# Mutating a minibinder against a Pseudomonas DUF2591 protein

The target is a DUF2591 domain-containing protein from the Pseudomonas aeruginosa group, and the binder is a helical miniprotein of 69 residues.

Target sequence: MALHGSMVEVRASDLEGVALDWAVANAKTGKVLVFPEGEHFPPDGSISLNDDDFTLWLNDGEGDSEWWSPSTLWSQCGPLLDEHILSLRVAVEPKAGWEAVGGVKYSATAKDRDGCEKMAFGDTRMVATCRAVVEAELGALVSVPAELLC

Starting binder: SNGMTKEEQLKELIFLRFLQKYVVRSPKLSEGQKKKIRQHIVEIEGYISKLRNGESVDVDFEKYSKIPQ

In silico complex, binder last:
């Protein structure tokens, strides 16, 4: 197994790419599986990490899977938005100078279990949405496999 | 700010506070810019407190909607 339980804490607001998609999977299912071996299919709706190439896969329970990337695929992000997001807006106008920062074009707001609003930013609506969901479900600091941060 | 209700002002100030707190951590900003952003956060928190206490405020929203030089 390429993962040795080496976990790194990262701010939810800084997650990107496969690390962000992994955190969304963890928020959604509570546990990301390692790419399955053997005779049994992983359950429908479970999400597996392929530890050879560090890709994520949503399982159908029948031995088939599709690429898991809610930060880039509206078909996967849309249900998250419908379930968790209170508001999604353009955060800054292009001419306000915020280009120097990056990652602030859009904001998304979700509510955590205590009813507190959590707001996240991103360069796309999907990234902002995913970050807000992760923060609302898992908190401001998230443990992710170190291998997903390279 | 003219024409905004207290509720609308409060909502926008809360948004600007989140934005400022997010961007102040960026390594792409100079220390001078970060110092100004930290001061802006204090000012915004002051306005939020006044609004929650029922006070009226006169906020220059343009000031907080632009990256400081």
């Amino acid at each position: 197994m390429a993962l040795h339980g080496s976990m790194v804490e990262v701010r939810a607001s800084d997650l990107e790419g496969v690390a962000l998609d992994w955190a969304v999977a963890n928020a959604k299912t509570g546990k990301v599986l390692v790419f399955p071996e053997g005779e049994h299919f992983p359950p429908d709706g479970s999400i597996s990490l392929n530890d050879d190439d560090f890709t994520l896969w949503l399982n159908d329970g029948e031995g088939d899977s599709e690429w898991w990337s809610p930060s880039t695929l509206w078909s996967q992000c849309g249900p998250l938005l419908d379930e968790h997001i209170l508001s999604l807006r353009v955060a800054v106008e292009p001419k306000a100078g915020w280009e120097a920062v990056g990652g602030v074009k859009y904001s998304a707001t979700a509510k955590d279990r205590d009813g507190c609003e959590k707001m996240a930013f991103g360069d796309t609506r999907m990234v902002a949405t995913c970050r807000a969901v992760v923060e609302a479900e898992l908190g401001a600091l998230v443990s992710v496999p170190a291998e997903l941060l390279c | 700010s003219n024409g905004m209700t207290k509720e609308e002002q409060l909502k926008e100030l809360i948004f600007l506070r989140f934005l400022q707190k997010y961007v102040v951590r960026s390594p792409k900003l100079s220390e001078g810019q970060k110092k100004k952003i930290r001061q802006h956060i204090v000012e915004i928190e002051g306005y939020i407190s006044k609004l929650r206490n029922g006070e009226s405020v006169d906020v220059d929203f343009e000031k907080y909607s632009k990256i400081p030089q």

The binder's first helix lays F15, F18, L19, Y22 and V23 across a largely hydrophobic target surface that includes W98, V104, M119 and F121. On either side, binder E12 and R25 form salt bridges with target R89 and D14. The binder's K28 and L29 rest on target V101, while its tail follows the target's A96–W98 loop.

Each candidate is built on the template, meaning the best design so far, and compared with it. All structures and outcomes here are model predictions, untested at the bench.

## F18M, I67M and P68E

Binder F18 packs against target M119 and F121, I67 lies on target G97 and W98, and P68 grazes W98. As modelled, these mutations leave the binder holding the target far less tightly. No reliable binding arrangement emerges, so contacts cannot explain the loss.

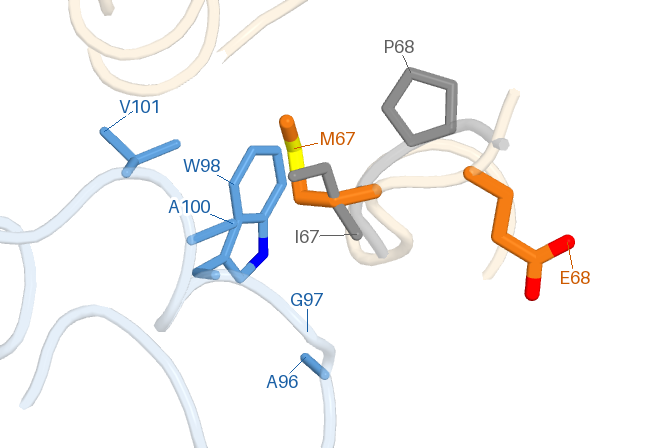
I67M and P68E are overlaid on the earlier design's pose near target A96, G97 and W98, with old side chains gray, new ones orange and target residues blue. These views use one predicted model apiece and draw its polar contacts as dashes; the discussion ignores those that don't recur across predictions.

## F18G, Q20H and I67A

This candidate removes the F18 ring from target M119 and F121, replaces Q20, which brushes target W98, and shortens I67 beside the same tryptophan. The mutations are predicted to render the binder more potent at binding, and it becomes the template.

G18 makes only faint contact and H20 nothing lasting. A67 keeps its predecessor's packing and main-chain hydrogen bond to target A96. Binder Y22 gains target G103, while L19 leaves target V104. Less bulk may let the helix settle differently, though no single mutation can be credited.

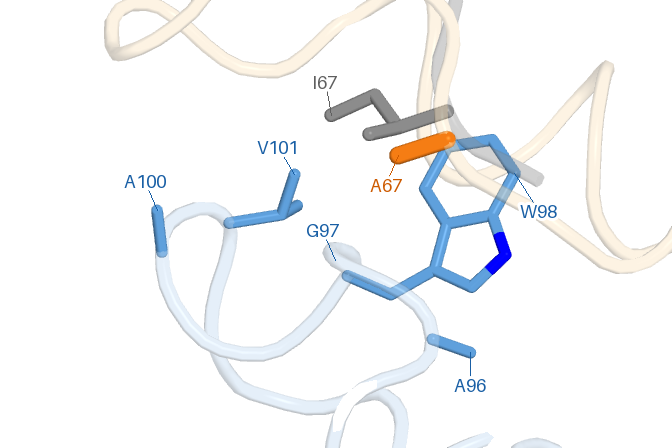
I67A is shown with target A96, G97 and W98.

## G32H, H40Y and S65K

Binder G32 and H40, in the second helix, have no lasting target contact; S65 has a backbone hydrogen bond with target W98. After these mutations, the binder is expected to show a gain in affinity, and all three enter the template.

H32 and Y40 remain off the interface and K65 keeps the bond, so contacts do not explain the gain. Replacing a helical glycine may steady the fold.

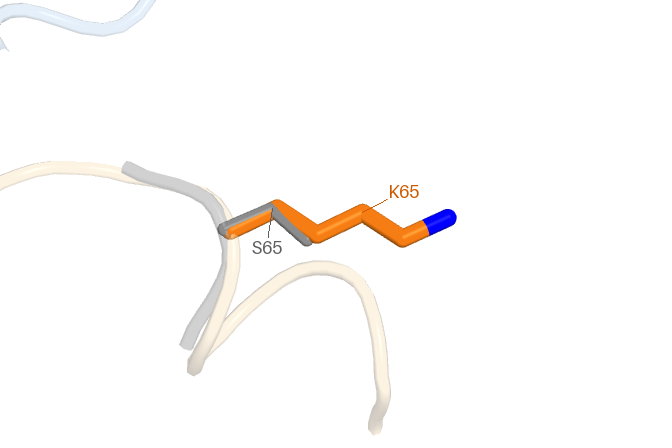
S65K is shown with no target residue near enough to draw.

## Y22V, S26P and P68R

Binder Y22 touches target S13, G103, V104 and F121 and hydrogen-bonds to the G103 backbone. S26 skims target V101, and P68 now rests on target W98. For this candidate, we'd expect much weaker binding than the template's.

V22 reaches only F121, P26 and R68 make no stable contact, and binder L29 and I37 lose target V101 and W98, respectively. Valine seems too short to cover the tyrosine's site.

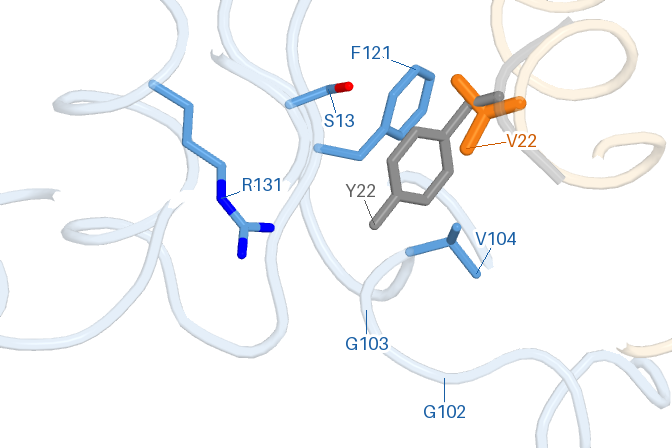
Y22V is shown with target S13, G103, V104 and F121.

## H20M, Y22I and K28L

Binder H20 grazes target W98, Y22 spans target S13 to F121, and K28 leans on target V101. Relative to the template, this candidate is predicted to bind worse.

M20 packs on W98, L28 keeps V101, and binder L19 and V23 gain target V104. However, I22 loses S13 and G103, hydrogen bond included, which extra hydrophobic contact may not repay.

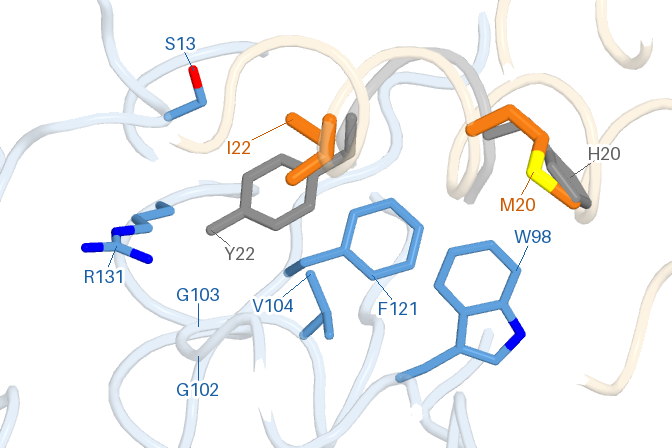
Y22I and H20M are shown with target W98, G103, V104 and F121.

## L19Y, A67D and P68E

Binder L19 sits against target V92 and F121, while A67 and P68 hold the tail against target W98. These mutations are predicted to leave the binder attached much less tightly.

Y19 adds target A91, W98 and V104, but E68 loses contact and the backbone bonds at binder positions 65 and 67 disappear. Two carboxylates may be poorly suited to this nonpolar loop.

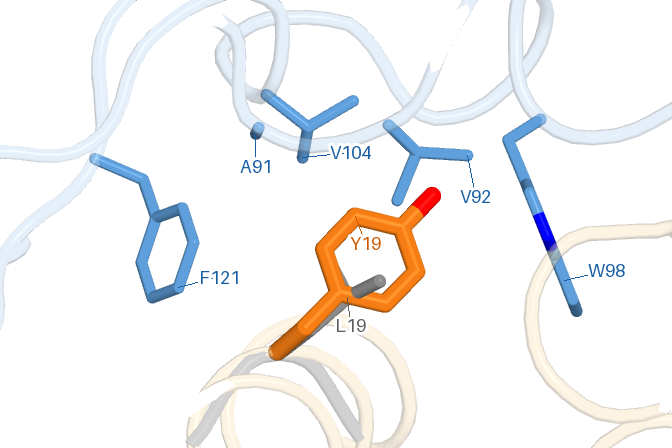
L19Y is shown with target A91, V92, W98, V104 and F121.

## G18R, H20F and Y22W

Binder G18 and H20 only brush the target, at M119/F121 and W98 respectively, whereas Y22 bonds to target G103. Enlarging all three is predicted to render the binder far less potent at binding.

R18 gains a salt bridge with target E135 and a hydrogen bond to the M119 backbone, and F20 packs on W98. W22 loses target S13 and the G103 bond. The added bulk may crowd the helix despite these new contacts.

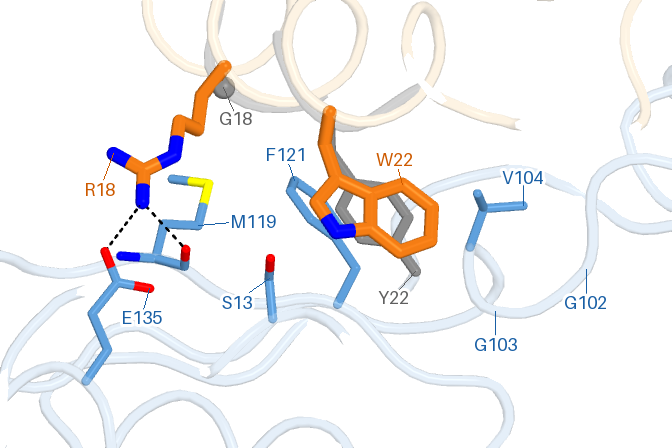
Y22W and G18R are shown with target G103, M119, F121 and E135.

## F15Y, S26P and K65V

Binder F15 nestles among target R89, A91, M119 and F121; S26 skims target V101, and K65 bonds to target W98. After these mutations, expect a large loss in affinity.

Y15 keeps its neighbours and adds a hydrogen bond to the A91 backbone, and V65 retains the W98 bond. P26 loses only a faint contact, but proline might distort the turn after the first helix.

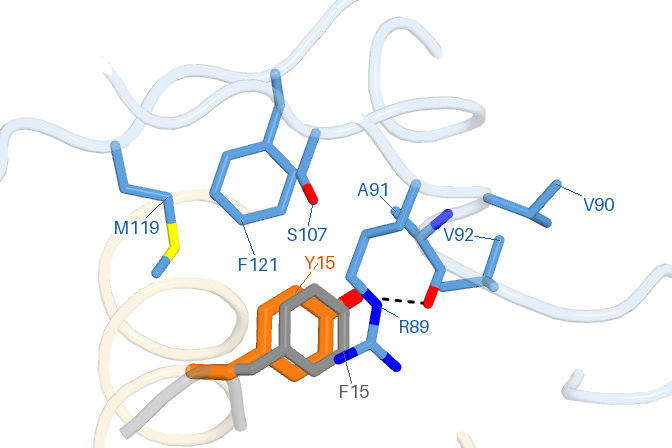
F15Y is shown with target R89, A91, M119 and F121.

## E12A, L19I and K28L

Binder E12 pairs with target R89, L19 touches target V92 and F121, and K28 touches target V101. We'd expect this candidate's binding to be far weaker than the template's.

A12 cannot form the salt bridge, a plausible cost. I19 adds target A91, L28 stays on V101, and binder F15 trades target F121 for S107.

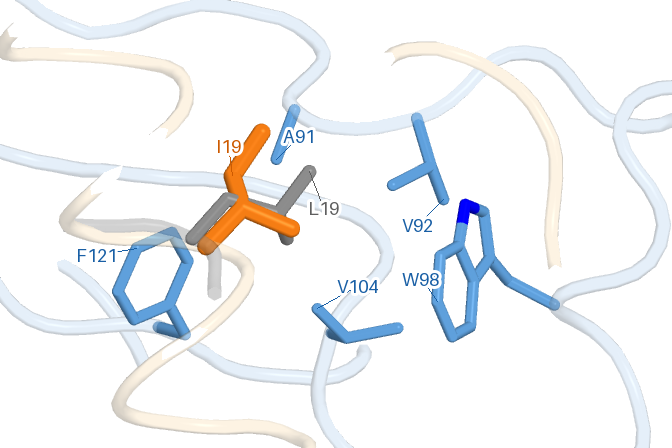
L19I is shown with target A91, V92 and F121.

## G18L, L19V and Y22L

Binder G18, L19 and Y22 all border target F121, the glycine only lightly. Relative to the template, this candidate is expected to bind far worse. The model finds no dependable placement for it, leaving the structural cause unknown.

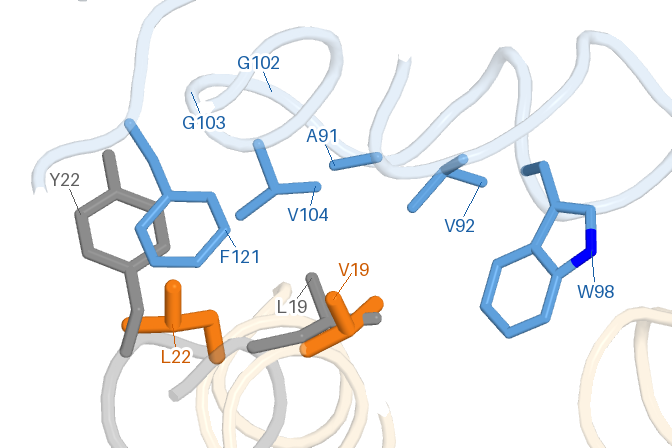
Y22L and L19V are shown with target V92, G103, V104 and F121.

## F15Y, S26G and K66T

Binder F15 occupies the site beside target A91, S26 grazes target V101, and K66 grazes target A96 and W98. As modelled, these mutations leave the binder with a much looser hold.

Y15 again bonds to A91 and T66 behaves like the lysine, but G26 loses contact and binder I37 leaves W98. These small shifts explain little; glycine may make the loop too flexible.

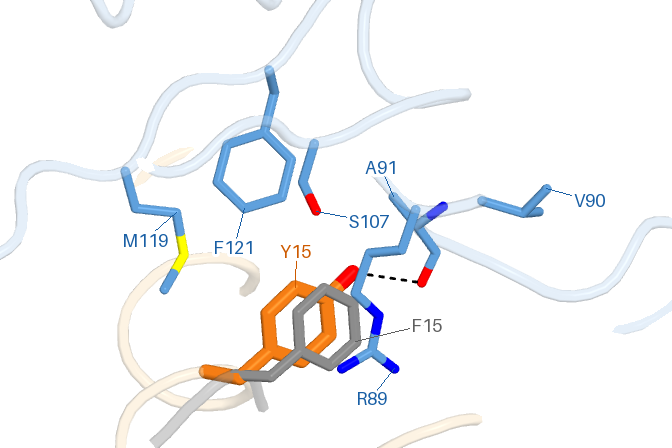
F15Y is shown with target R89, A91, S107 and M119.

## F15I, S26L and K28M

Binder F15 contacts target R89, A91, M119 and F121, while S26 and K28 flank target V101. The mutations are expected to render the binder much less potent at binding.

I15 keeps only R89 and M119; L26 and M28 stay near V101. Binder L19 gains target W98 and V104, but Y22 loses target G103 and V23 loses V101, suggesting a less favorably seated helix.

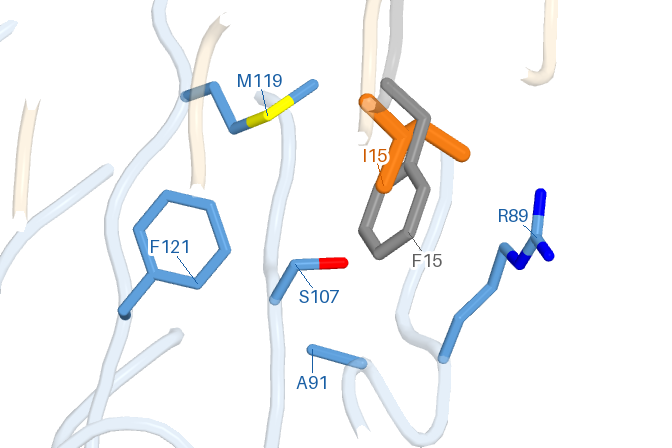
F15I is shown with target R89, A91, M119 and F121.

## G18A, L19K and Y22F

Binder G18 brushes target F121, L19 packs on it and V92, and Y22 bonds to target G103. After these mutations, the model anticipates a loss in affinity.

A18 packs on F121. F22 retains the ring's contacts but, lacking a hydroxyl, loses the bond. K19 bonds to the backbone of target A91, yet brings a charge among W98, V104 and F121. Either of the last two changes could be costly.

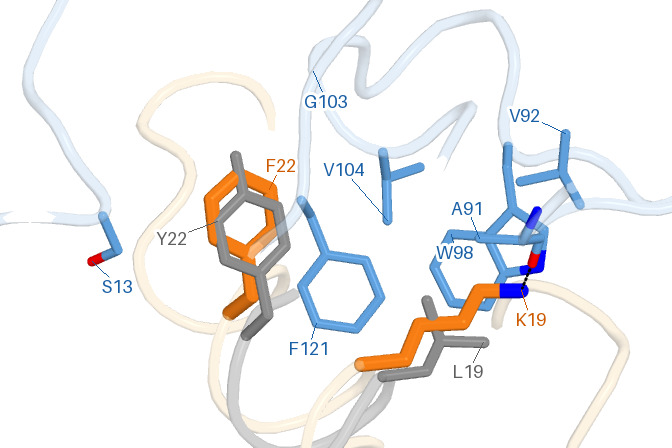
Y22F and L19K are shown with target A91, G103, V104 and F121.

## F15W, Y22I and S26P

Binder F15 and Y22 both press on target F121, and S26 lies lightly against target V101. For this candidate, we'd expect binding well below the template's.

W15 gains a hydrogen bond to target S107 but loses F121, I22 touches only F121, and P26 still grazes V101. Losing the tyrosine's reach probably contributes.

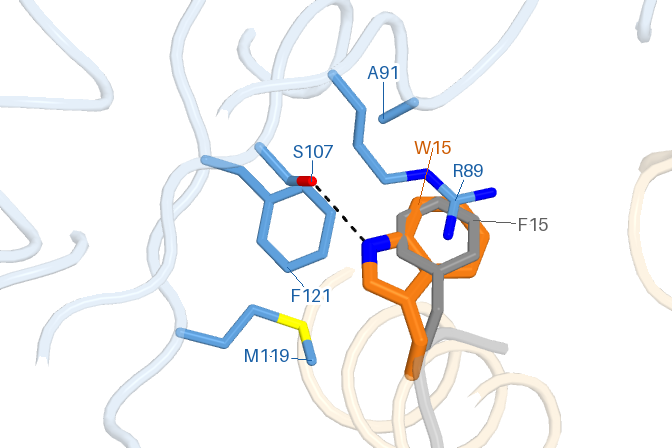
F15W is shown with target R89, A91, S107 and M119.

## E12M, L19F and S26L

Binder E12 bridges to target R89, L19 meets target V92 and F121, and S26 skims target V101. Relative to the template, this candidate is computed to bind much worse.

F19 adds target W98, and L26 packs on V101 as binder V23 leaves it. M12 has no lasting contact, again suggesting that the charge pair matters.

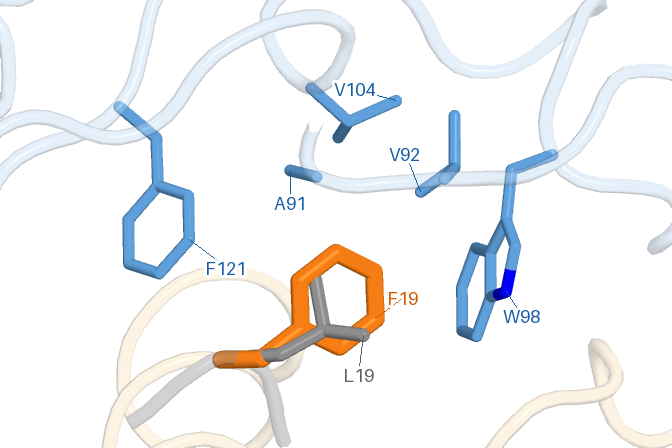
L19F is shown with target V92, W98 and F121.

## F15H, K28E and K66Y

Binder F15 lies between target R89, A91, M119 and F121, K28 rests on target V101, and K66 brushes target A96 and W98. These mutations are predicted to leave the binder holding on about as tightly, and the template stays.

H15 gives up M119 and F121 but bonds to the A91 backbone. E28 adds target A100, Y66 packs on A96, and binder K65 gains a salt bridge with target E93. Gains and losses may cancel.

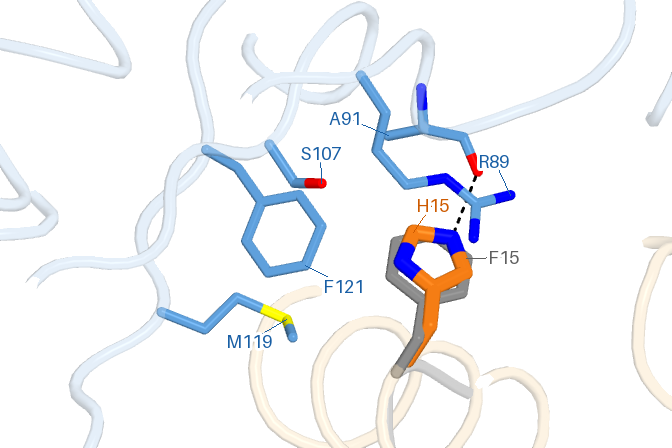
F15H is shown with target R89, A91, M119 and F121.

## E12Q, H20M and K28P

Binder E12 pairs with target R89, H20 grazes target W98, and K28 touches target V101. The mutations are predicted to render the binder far less potent at binding.

Q12, similar in size but uncharged, scarcely meets R89. M20 packs on W98, and P28 shifts to target A100. The missing salt bridge and a stiffened loop are both possible causes.

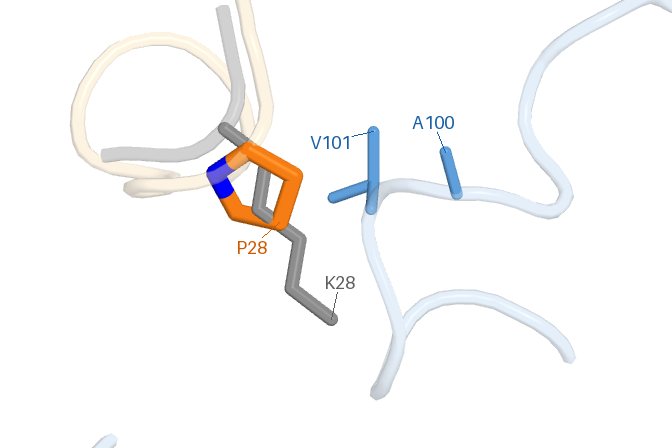
K28P is shown with target A100 and V101.

## The resulting design

The best design carries F18G, Q20H, G32H, H40Y, S65K and I67A. It has a confidently modelled interface and is predicted to bind far better than the starting binder.

Final binder: SNGMTKEEQLKELIFLRGLHKYVVRSPKLSEHQKKKIRQYIVEIEGYISKLRNGESVDVDFEKYKKAPQ

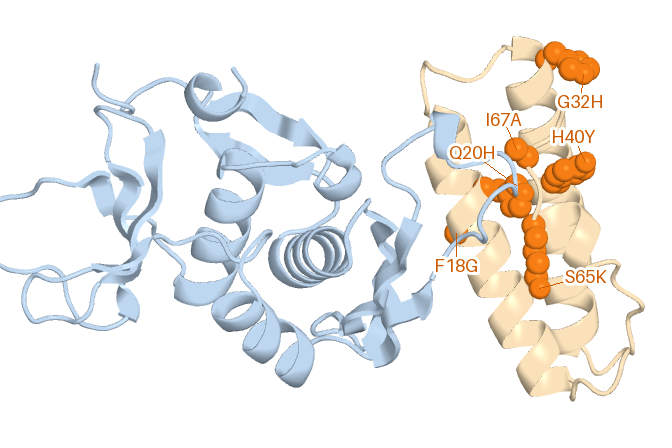
The final complex shows the target in pale blue and the binder in pale orange, with side chains that differ from the start as orange spheres.

## What this target wants

Mutations always came in threes, so preferences at single positions are inferences. The predictions favor binder Y22, with its ring against target V104 and F121 and its hydrogen bond to G103, and an acidic E12 facing target R89. Every candidate replacing either is predicted to fare worse.

They also favor glycine at binder position 18, leucine at 19 against target V92 and F121, and phenylalanine at 15 beside target A91, although histidine at 15 breaks even in one combination. Binder V23, R25 and L29, never mutated, supply nonpolar packing and the salt bridge to target D14.

In the binder's tail, the predictions favor a small A67 and P68 against target W98, with the backbone hydrogen bonds intact. Avoid charges at 67 and 68, and be wary of replacing binder S26: it hardly touches the target, yet every candidate changing it is predicted to bind far worse. Adding bulky side chains or extra contacts is no dependable route to higher predicted affinity here.